Fitting a minibinder to phenol hydroxylase P5 protein

The surface this binder covers on phenol hydroxylase P5 protein is a patchwork of loops, strands and a short stretch of helix. The loops offer small side chains and exposed backbone, the strands carry negatively charged glutamates, and the helix presents a phenylalanine. A 75-residue minibinder lies across this patch, using its second and third helices and the nearby loops.

Target sequence: MSKLIFENNDEEIELEVGASIAEVCEEQGVPFACTEGVCGTCVIEVVEGEDNLTDPTQEEEDFLGPGVTDERLACQCRIKDGTVKVRF

Starting binder: SRIMRLLNELLKSASKEVAEIFIVHYEGAVKNRHQAKLWLRIFERNYKNGKAPKFMSLERVKLMVELLKEIIKQQ

Here is the predicted structure of the unmutated complex.
Amino acid sequence: MSKLIFENNDEEIELEVGASIAEVCEEQGVPFACTEGVCGTCVIEVVEGEDNLTDPTQEEEDFLGPGVTDERLACQCRIKDGTVKVRF
Amino acid sequence: SRIMRLLNELLKSASKEVAEIFIVHYEGAVKNRHQAKLWLRIFERNYKNGKAPKFMSLERVKLMVELLKEIIKQQ
Repeated sequence: MSKLIFENNDEEIELEVGASIAEVCEEQGVPFACTEGVCGTCVIEVVEGEDNLTDPTQEEEDFLGPGVTDERLACQCRIKDGTVKVRF
Repeated sequence: SRIMRLLNELLKSASKEVAEIFIVHYEGAVKNRHQAKLWLRIFERNYKNGKAPKFMSLERVKLMVELLKEIIKQQ
């Protein structure tokens, strides 16, 4: 099992290994104008556990820049394992 | 207000889909100062690099930056 923590309110959500974080982020209040990774509204900051998220997608690199891992688009992220802490 | 003038300029001639994206940014920034600062950091970086998202011009990136700055200033 993997864990997503929101620094905003210390909420901890258990997720299956490999699960998308998008729905949980949206429920927590991350704004989503799209789910395609082009609009950038769903950006989150990764406080801990950058390596526990899947690699940035091409859409994320296009919007955020290549090699950026401490800023992610929630609609594009899956949790690989372990614990990830984010804020927004 | 300056915020409303900037928002209206940003929305000028925008398609319904693009206008919704701008409105989500506006509403989100008003509700969440940290989110506003995060978007501002990214759009400023993009503008300096001559980069714009597919849905807007560089001119609109600059307007978004000015809008976010104004919202943050008033909080």

Every structure described here is computed, and every gain, loss or tie in binding is an estimate rather than a measurement. Each step mutates the best design so far and is compared with it, and mutations carry forward only if they improve the prediction. Target residues are always labelled as such, and all others belong to the binder.

1. Which direction does predicted binding move with Q74H? Result: nowhere; it stays about flat. Position 74 sits in helix 4, near the end of the binder, where neither glutamine nor histidine keeps up any contact with the target. That probably explains the tie, and the starting design stays in place.

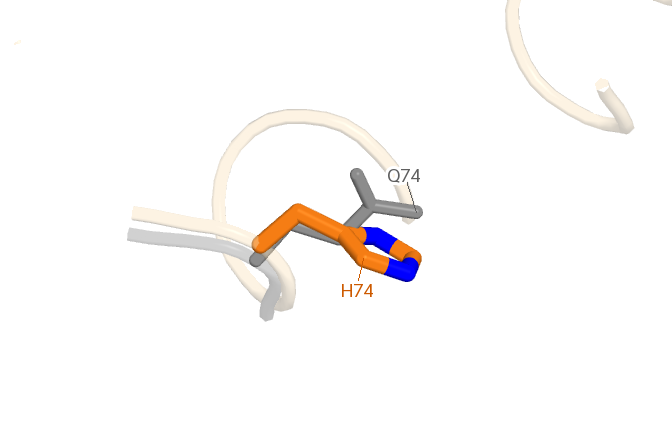
Q74H has no target residue near enough to draw; close-ups show the old side chain in gray, the new one in orange and target residues in blue. Only one of the repeated predictions is pictured each time, with dashes for its possible hydrogen bonds; some don't hold up in repeat predictions, and the text doesn't count them.

2. In what direction, if any, would I21V with V24S move modelled binding? Result: downward. Both positions lie in helix 2. Valine at 21 still rests against target A33 and C39, but serine at 24 only grazes target A33 and T41, where valine sat snugly. K51 also loses its hydrogen bond to the backbone of target E61. The smaller side chains may fill this patch less well, though their effects cannot be separated.

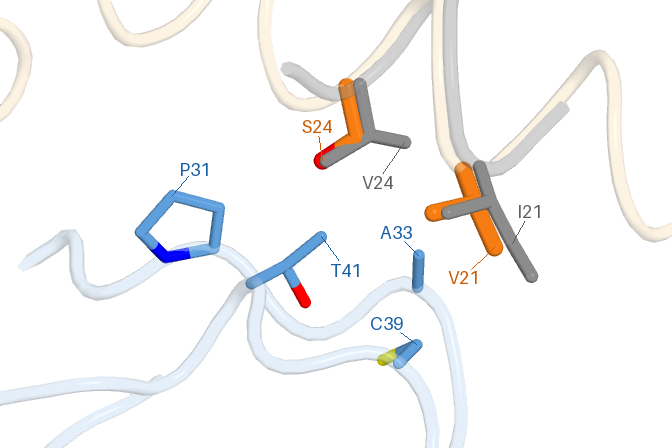
I21V and V24S beside target P31, A33, C39 and T41.

3. If we make V24L and H34Q, do we lose predicted affinity? Result: no, it is roughly kept. Leucine at 24 extends its reach to target P31. In helix 3, glutamine at 34 gives up histidine's contacts with target E45 and R87 but hydrogen bonds to the backbone of target F88. W39 and K51 lose their bonds to target G40 and E61, respectively. Gains and losses may cancel, and neither mutation carries forward.

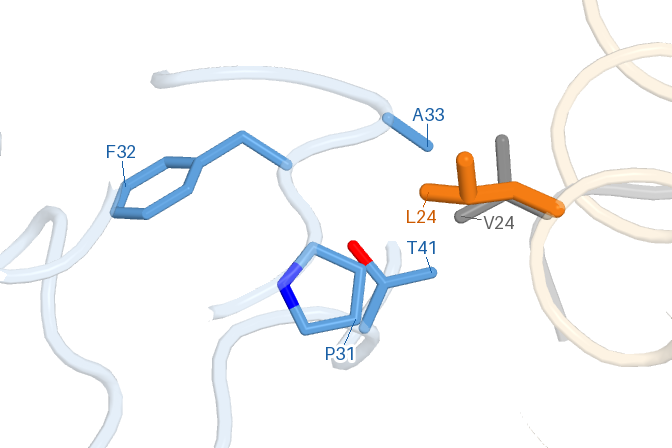
V24L with target P31, F32, A33 and T41.

4. Is the variant with H34F and R41V expected to lose or gain affinity? Result: it loses affinity in the model. Phenylalanine lies against the same neighbours as histidine, without the hydrogen bond to target E45. Further along helix 3, R41 forms salt bridges with target E45 and E71, which a short, uncharged valine cannot replace. Together, the mutations leave this acidic patch with less polar support, a plausible cause of the drop.

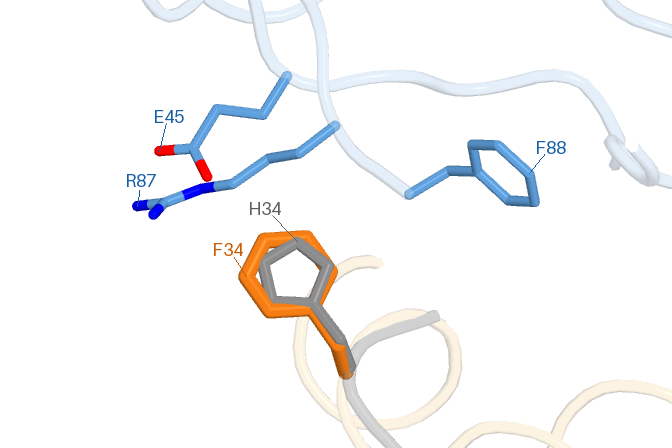
H34F against target E45, R87 and F88.

5. Is it true that N32D would leave binding unaffected? Result: no, predicted binding drops. From the loop before helix 3, N32 hydrogen bonds to the backbone of target F88. Aspartate has nearly the same shape but lacks the amide that donates such a bond, and it makes no lasting contact. The disturbance seems to spread, as Q35 and W39 lose their bonds to the backbone of target V43 and G40.

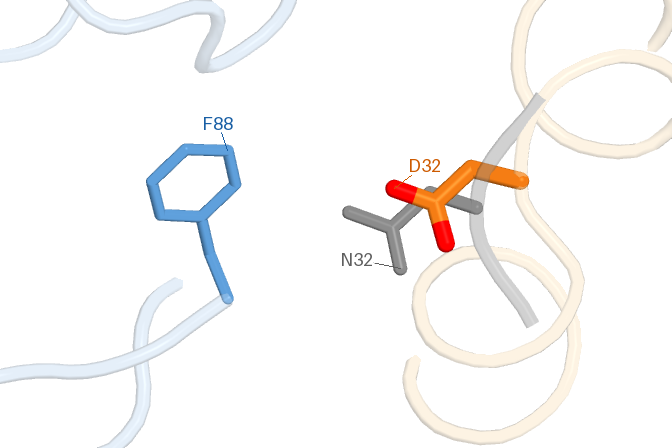
N32D next to target F88.

6. Which direction does computed binding move with R45L and F55K? Result: sharply downward. R45, in helix 3, bonds to the backbone of target L64 and pairs with target E71, while leucine does neither. In the following loop, F55 covers target V38 and C39, whereas lysine leaves them for a salt bridge with target E36. The new charge pair apparently cannot make up for what is lost at the two positions.

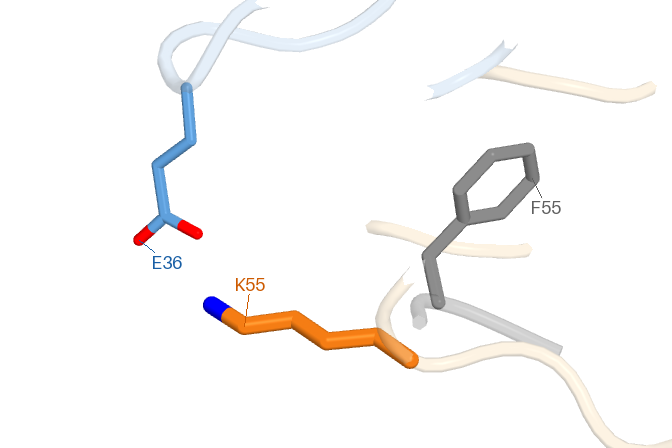
F55K and target E36, with the old binder laid onto the new pose.

7. In what direction, if any, would N32V move predicted binding? Result: downward. Valine touches target F88, but its side chain cannot hydrogen bond to the backbone there, and W39 loses its bond to target T41. A charged replacement and a nonpolar one have now both fallen short, which suggests that asparagine's hydrogen bond is what counts at position 32.

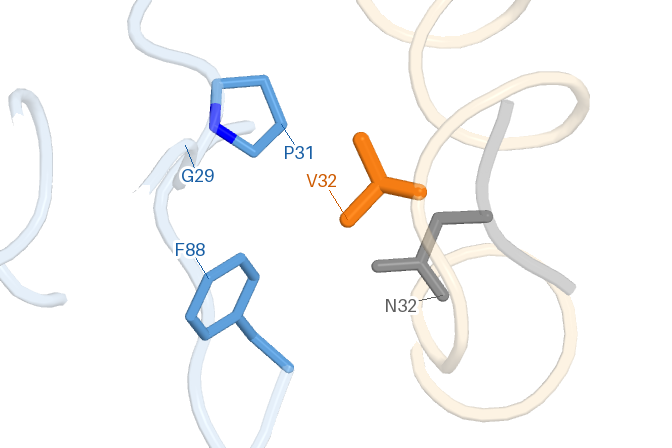
N32V with target G29, P31 and F88.

8. If we make Q35I and N46F, do we lose affinity? Result: yes, predicted affinity falls. These helix 3 amides hydrogen bond to the target backbone, Q35 at target V43 and N46 at target F63. Their replacements offer only nonpolar contact, with target P31 and F63 respectively. Covering backbone without satisfying its polar groups is often costly, and that may be happening at either position.

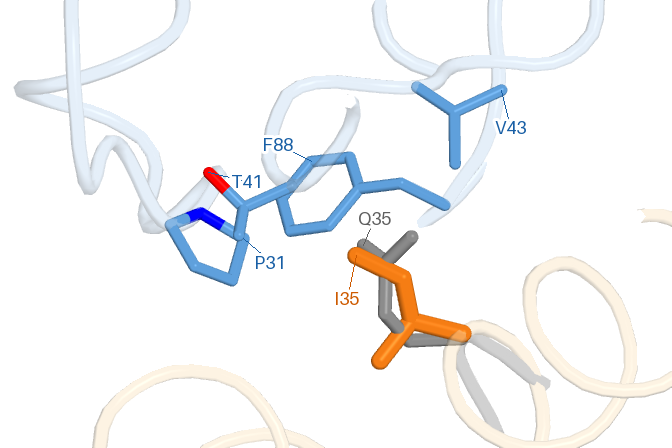
Q35I among target P31, T41, V43 and F88.

9. Does H34F alone lose or gain modelled affinity relative to the best design so far? Result: neither, so H34 stays. The phenyl ring keeps contact with target E45, R87 and F88, and the hydrogen bond to target E45 appears dispensable. This also clarifies step 4: since H34F is tolerated alone, R41V and its missing salt bridges are the likely source of that loss.

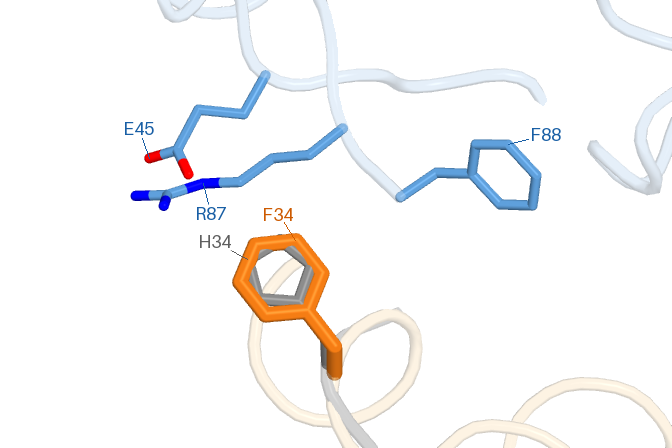
H34F alongside target E45, R87 and F88.

10. Is it true that I42L with F43V would leave binding unaffected? Result: no, computed binding drops a long way. These helix 3 neighbours both meet target F63. Leucine at 42 preserves most of isoleucine's contacts, missing only target E71, but valine at 43 no longer reaches the target. Losing the contact between aromatic rings is an appealing explanation, although a paired change cannot establish it.

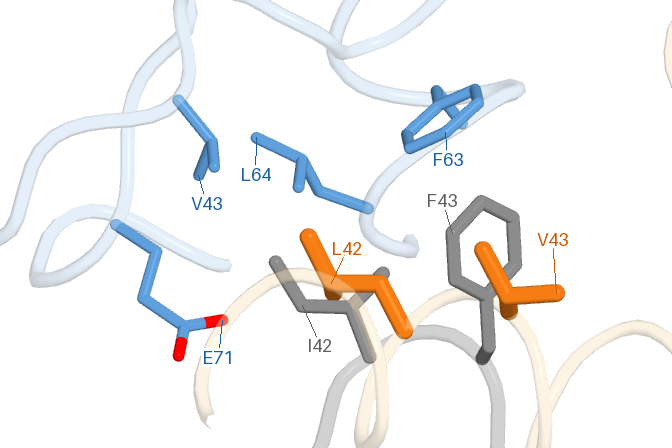
I42L and F43V with target V43, F63, L64 and E71.

11. Which direction does predicted binding move with W39Y? Result: upward, and this becomes the best design so far. In helix 3, tyrosine keeps tryptophan's hydrogen bond to the backbone of target T41, lets go of target P31 and G40, and settles against target V43. Helix 2 adjusts too: I21 leaves target A33, V24 reaches target P31, and H25 bonds to the backbone of target C39. The smaller ring may let both helices sit more comfortably around this target loop.

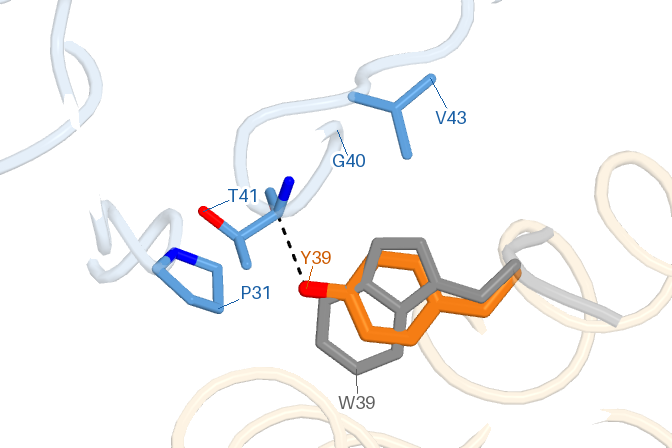
W39Y among target P31, G40, T41 and V43.

12. In what direction, if any, would L38M with R45N move modelled binding? Result: downward. Methionine at 38, in helix 3, keeps leucine's contacts with target V43, I44 and E71 and adds target E45 and F88. Asparagine at 45, however, loses arginine's hold on target L64 and E71, and R41 parts from target E45. As in step 6, a variant without R45 does worse, hinting that its length and charge are useful.

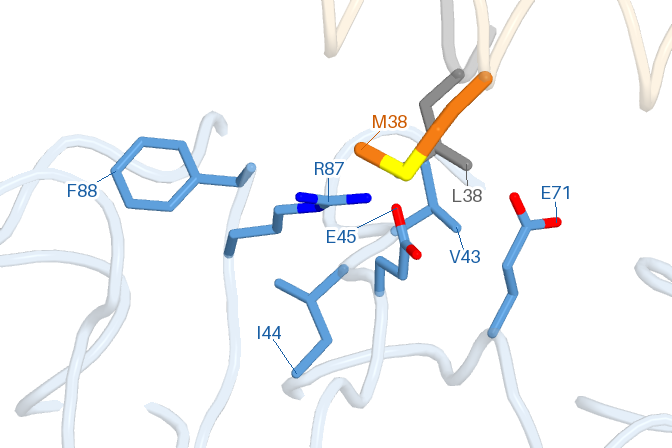
L38M with target V43, I44, E45, E71, R87 and F88.

13. If we make H25Y and L63I, do we lose predicted affinity? Result: no, we gain it, and both mutations join W39Y in the best design so far. From helix 2, histidine bonds to the backbone of target C39 and touches target T41. Tyrosine lies along target C39, G40 and T41 and hydrogen bonds to the backbone of each, while I21 regains target A33. Position 63, in helix 4, stays off the interface. The contacts point toward H25Y, though neither mutation is tested alone.

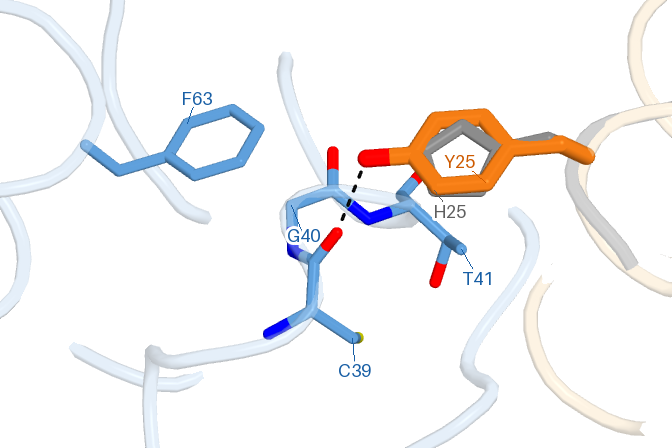
H25Y beside target C39, G40, T41 and F63.

14. Is the Y25R variant expected to lose or gain affinity? Result: it loses a great deal in the model. Arginine retains the backbone bond to target C39, but the bonds to target G40 and T41 vanish along with the ring's close fit. F55 also slips off target V38. Being able to donate hydrogen bonds seems insufficient here, as the loop appears to suit a flat ring with a firmly placed hydroxyl.

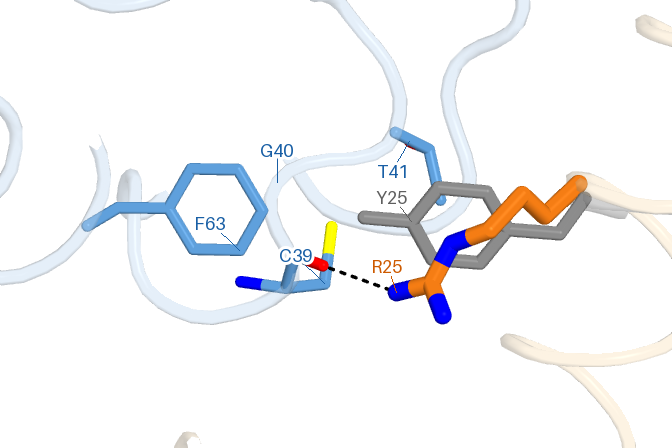
Y25R beside target C39, G40, T41 and F63.

15. Is it true that H34D would leave binding unaffected? Result: yes, predicted binding is essentially unchanged, and H34 stays. Aspartate loses contact with target E45 and R87 and only brushes target F88, while L38 loses target E71. Together with the glutamine and phenylalanine variants, this suggests that position 34 contributes little despite sitting at the interface.

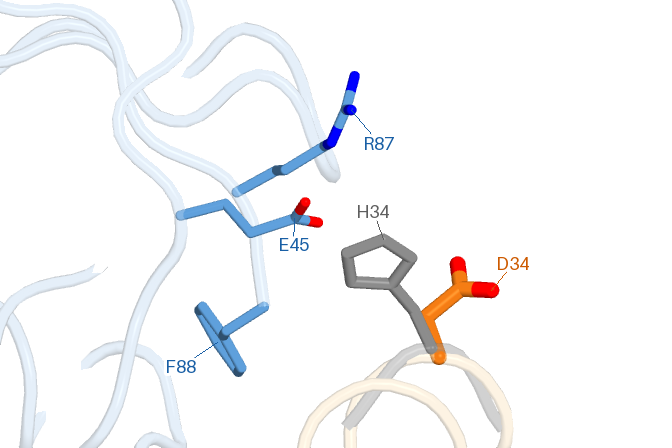
H34D with target E45, R87 and F88.

16. Which direction does computed binding move with I42W and F43L? Result: steeply downward. Tryptophan at 42 touches target F63 and L64 but leaves target V43 and E71, and leucine at 43 loses target F63. N46 gains a backbone bond to target F63, yet Y25 loses its bond to target G40 and R41 its salt bridge to target E45. Extra bulk may unseat the helix, and the absence of F43 echoes step 10.

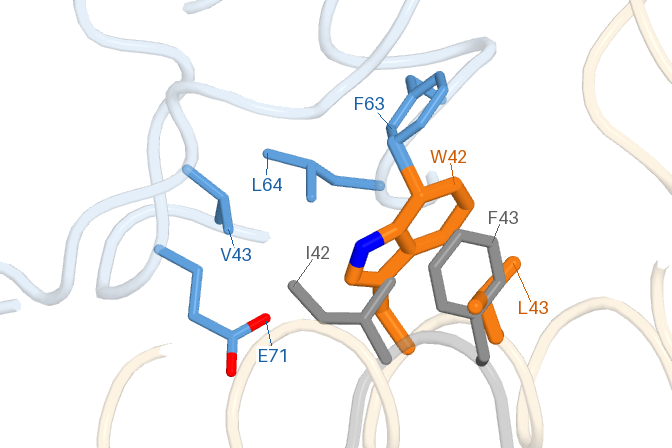
I42W and F43L with target V43, F63, L64 and E71.

17. In what direction, if any, would Y25N with K51Y move predicted binding? Result: downward, by a wide margin. The short asparagine at 25 scarcely reaches target T41 and makes none of tyrosine's backbone bonds. In the loop after helix 3, tyrosine at 51 keeps the backbone bond to target D62 and also leans on that residue. Given step 14, removing Y25 is the likelier cause, though K51Y may play a part.

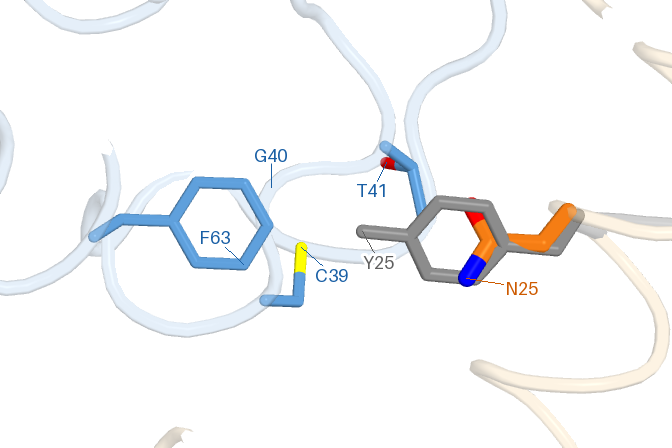
Y25N beside target C39, G40, T41 and F63.

18. If we make V24L alone, do we lose affinity? Result: yes, modelled affinity falls. Leucine keeps valine's contacts with target P31, A33 and T41 and adds target F32, while Q35 loses touch with target P31. These contacts do not clearly explain the drop. The same mutation was part of a tie in step 3, alongside H34Q and before Y25 and Y39 arrived, so its effect may depend on its surroundings.

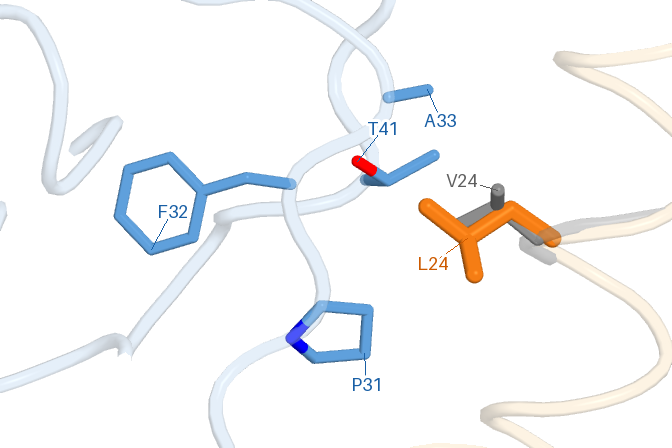
V24L among target P31, F32, A33 and T41.

19. Does the variant with Q35R and I42V lose or gain predicted affinity? Result: neither, and the pair is not carried forward. Arginine at 35 preserves glutamine's contact with target P31 and its backbone bond to target V43, and also bonds to target T41. Valine at 42 keeps target L64 and trades target V43 and E71 for target F63. Each change may be harmless, or one may offset the other.

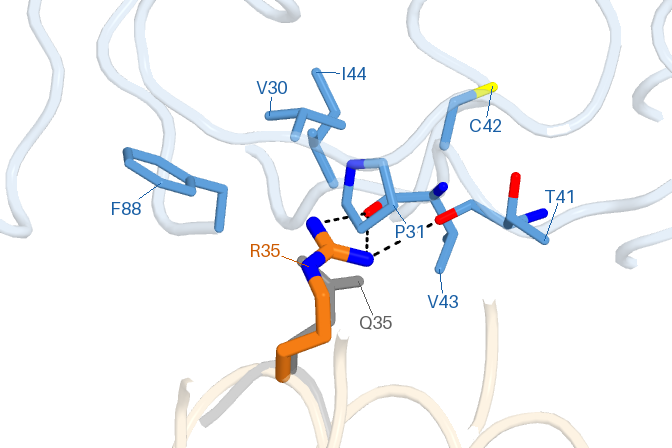
Q35R with nearby target residues, including P31, T41 and V43.

The best design overall is the one from step 13, carrying H25Y, W39Y and L63I. It is predicted to bind far better than the starting design, and its interface is modelled with confidence.

Final binder: SRIMRLLNELLKSASKEVAEIFIVYYEGAVKNRHQAKLYLRIFERNYKNGKAPKFMSLERVKIMVELLKEIIKQQ

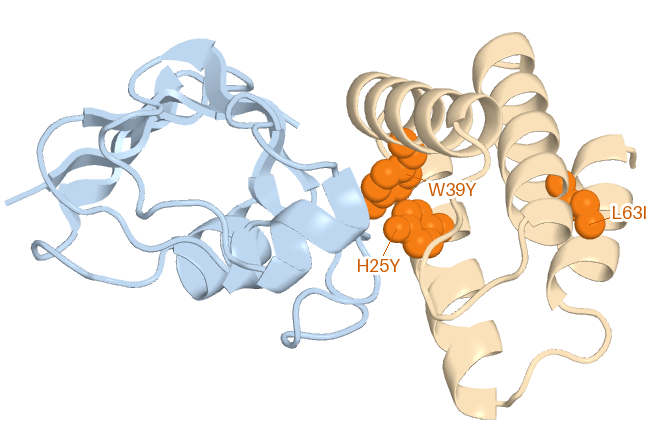
The whole final complex, with the target in pale blue, the binder in pale orange and the side chains from H25Y, W39Y and L63I as orange spheres.

So what does this target want from a binder? The predictions most clearly favor tyrosines at 25 and 39, which combine ring contact with hydrogen bonds to the backbone of the target loop from C39 to T41. Beside them, the favored design has modest branched side chains, I21 and V24, against target A33 and its neighbours. Other exposed backbone appears to want polar partners, with asparagine at 32 for target F88 and a long hydrogen bond donor such as glutamine at 35 for target V43.

Along helix 3, the predictions favor arginine at 41, and probably at 45, facing the acidic patch of target E45 and E71. Nonpolar L38 and I42 cover target V43, F43 meets target F63, and the loop residue F55 covers target V38 and C39, though the evidence for these comes only from paired mutations. Positions 34 and 74 look forgiving.

The predictions argue against replacing Y25 with arginine or asparagine, removing the amide at 32, swapping the interface arginines for short neutral residues, or giving up the rings at 43 and 55. They also caution against adding bulk just to touch more of the target, since the variants with leucine alone at 24 or with methionine at 38 reach new residues and still come out worse.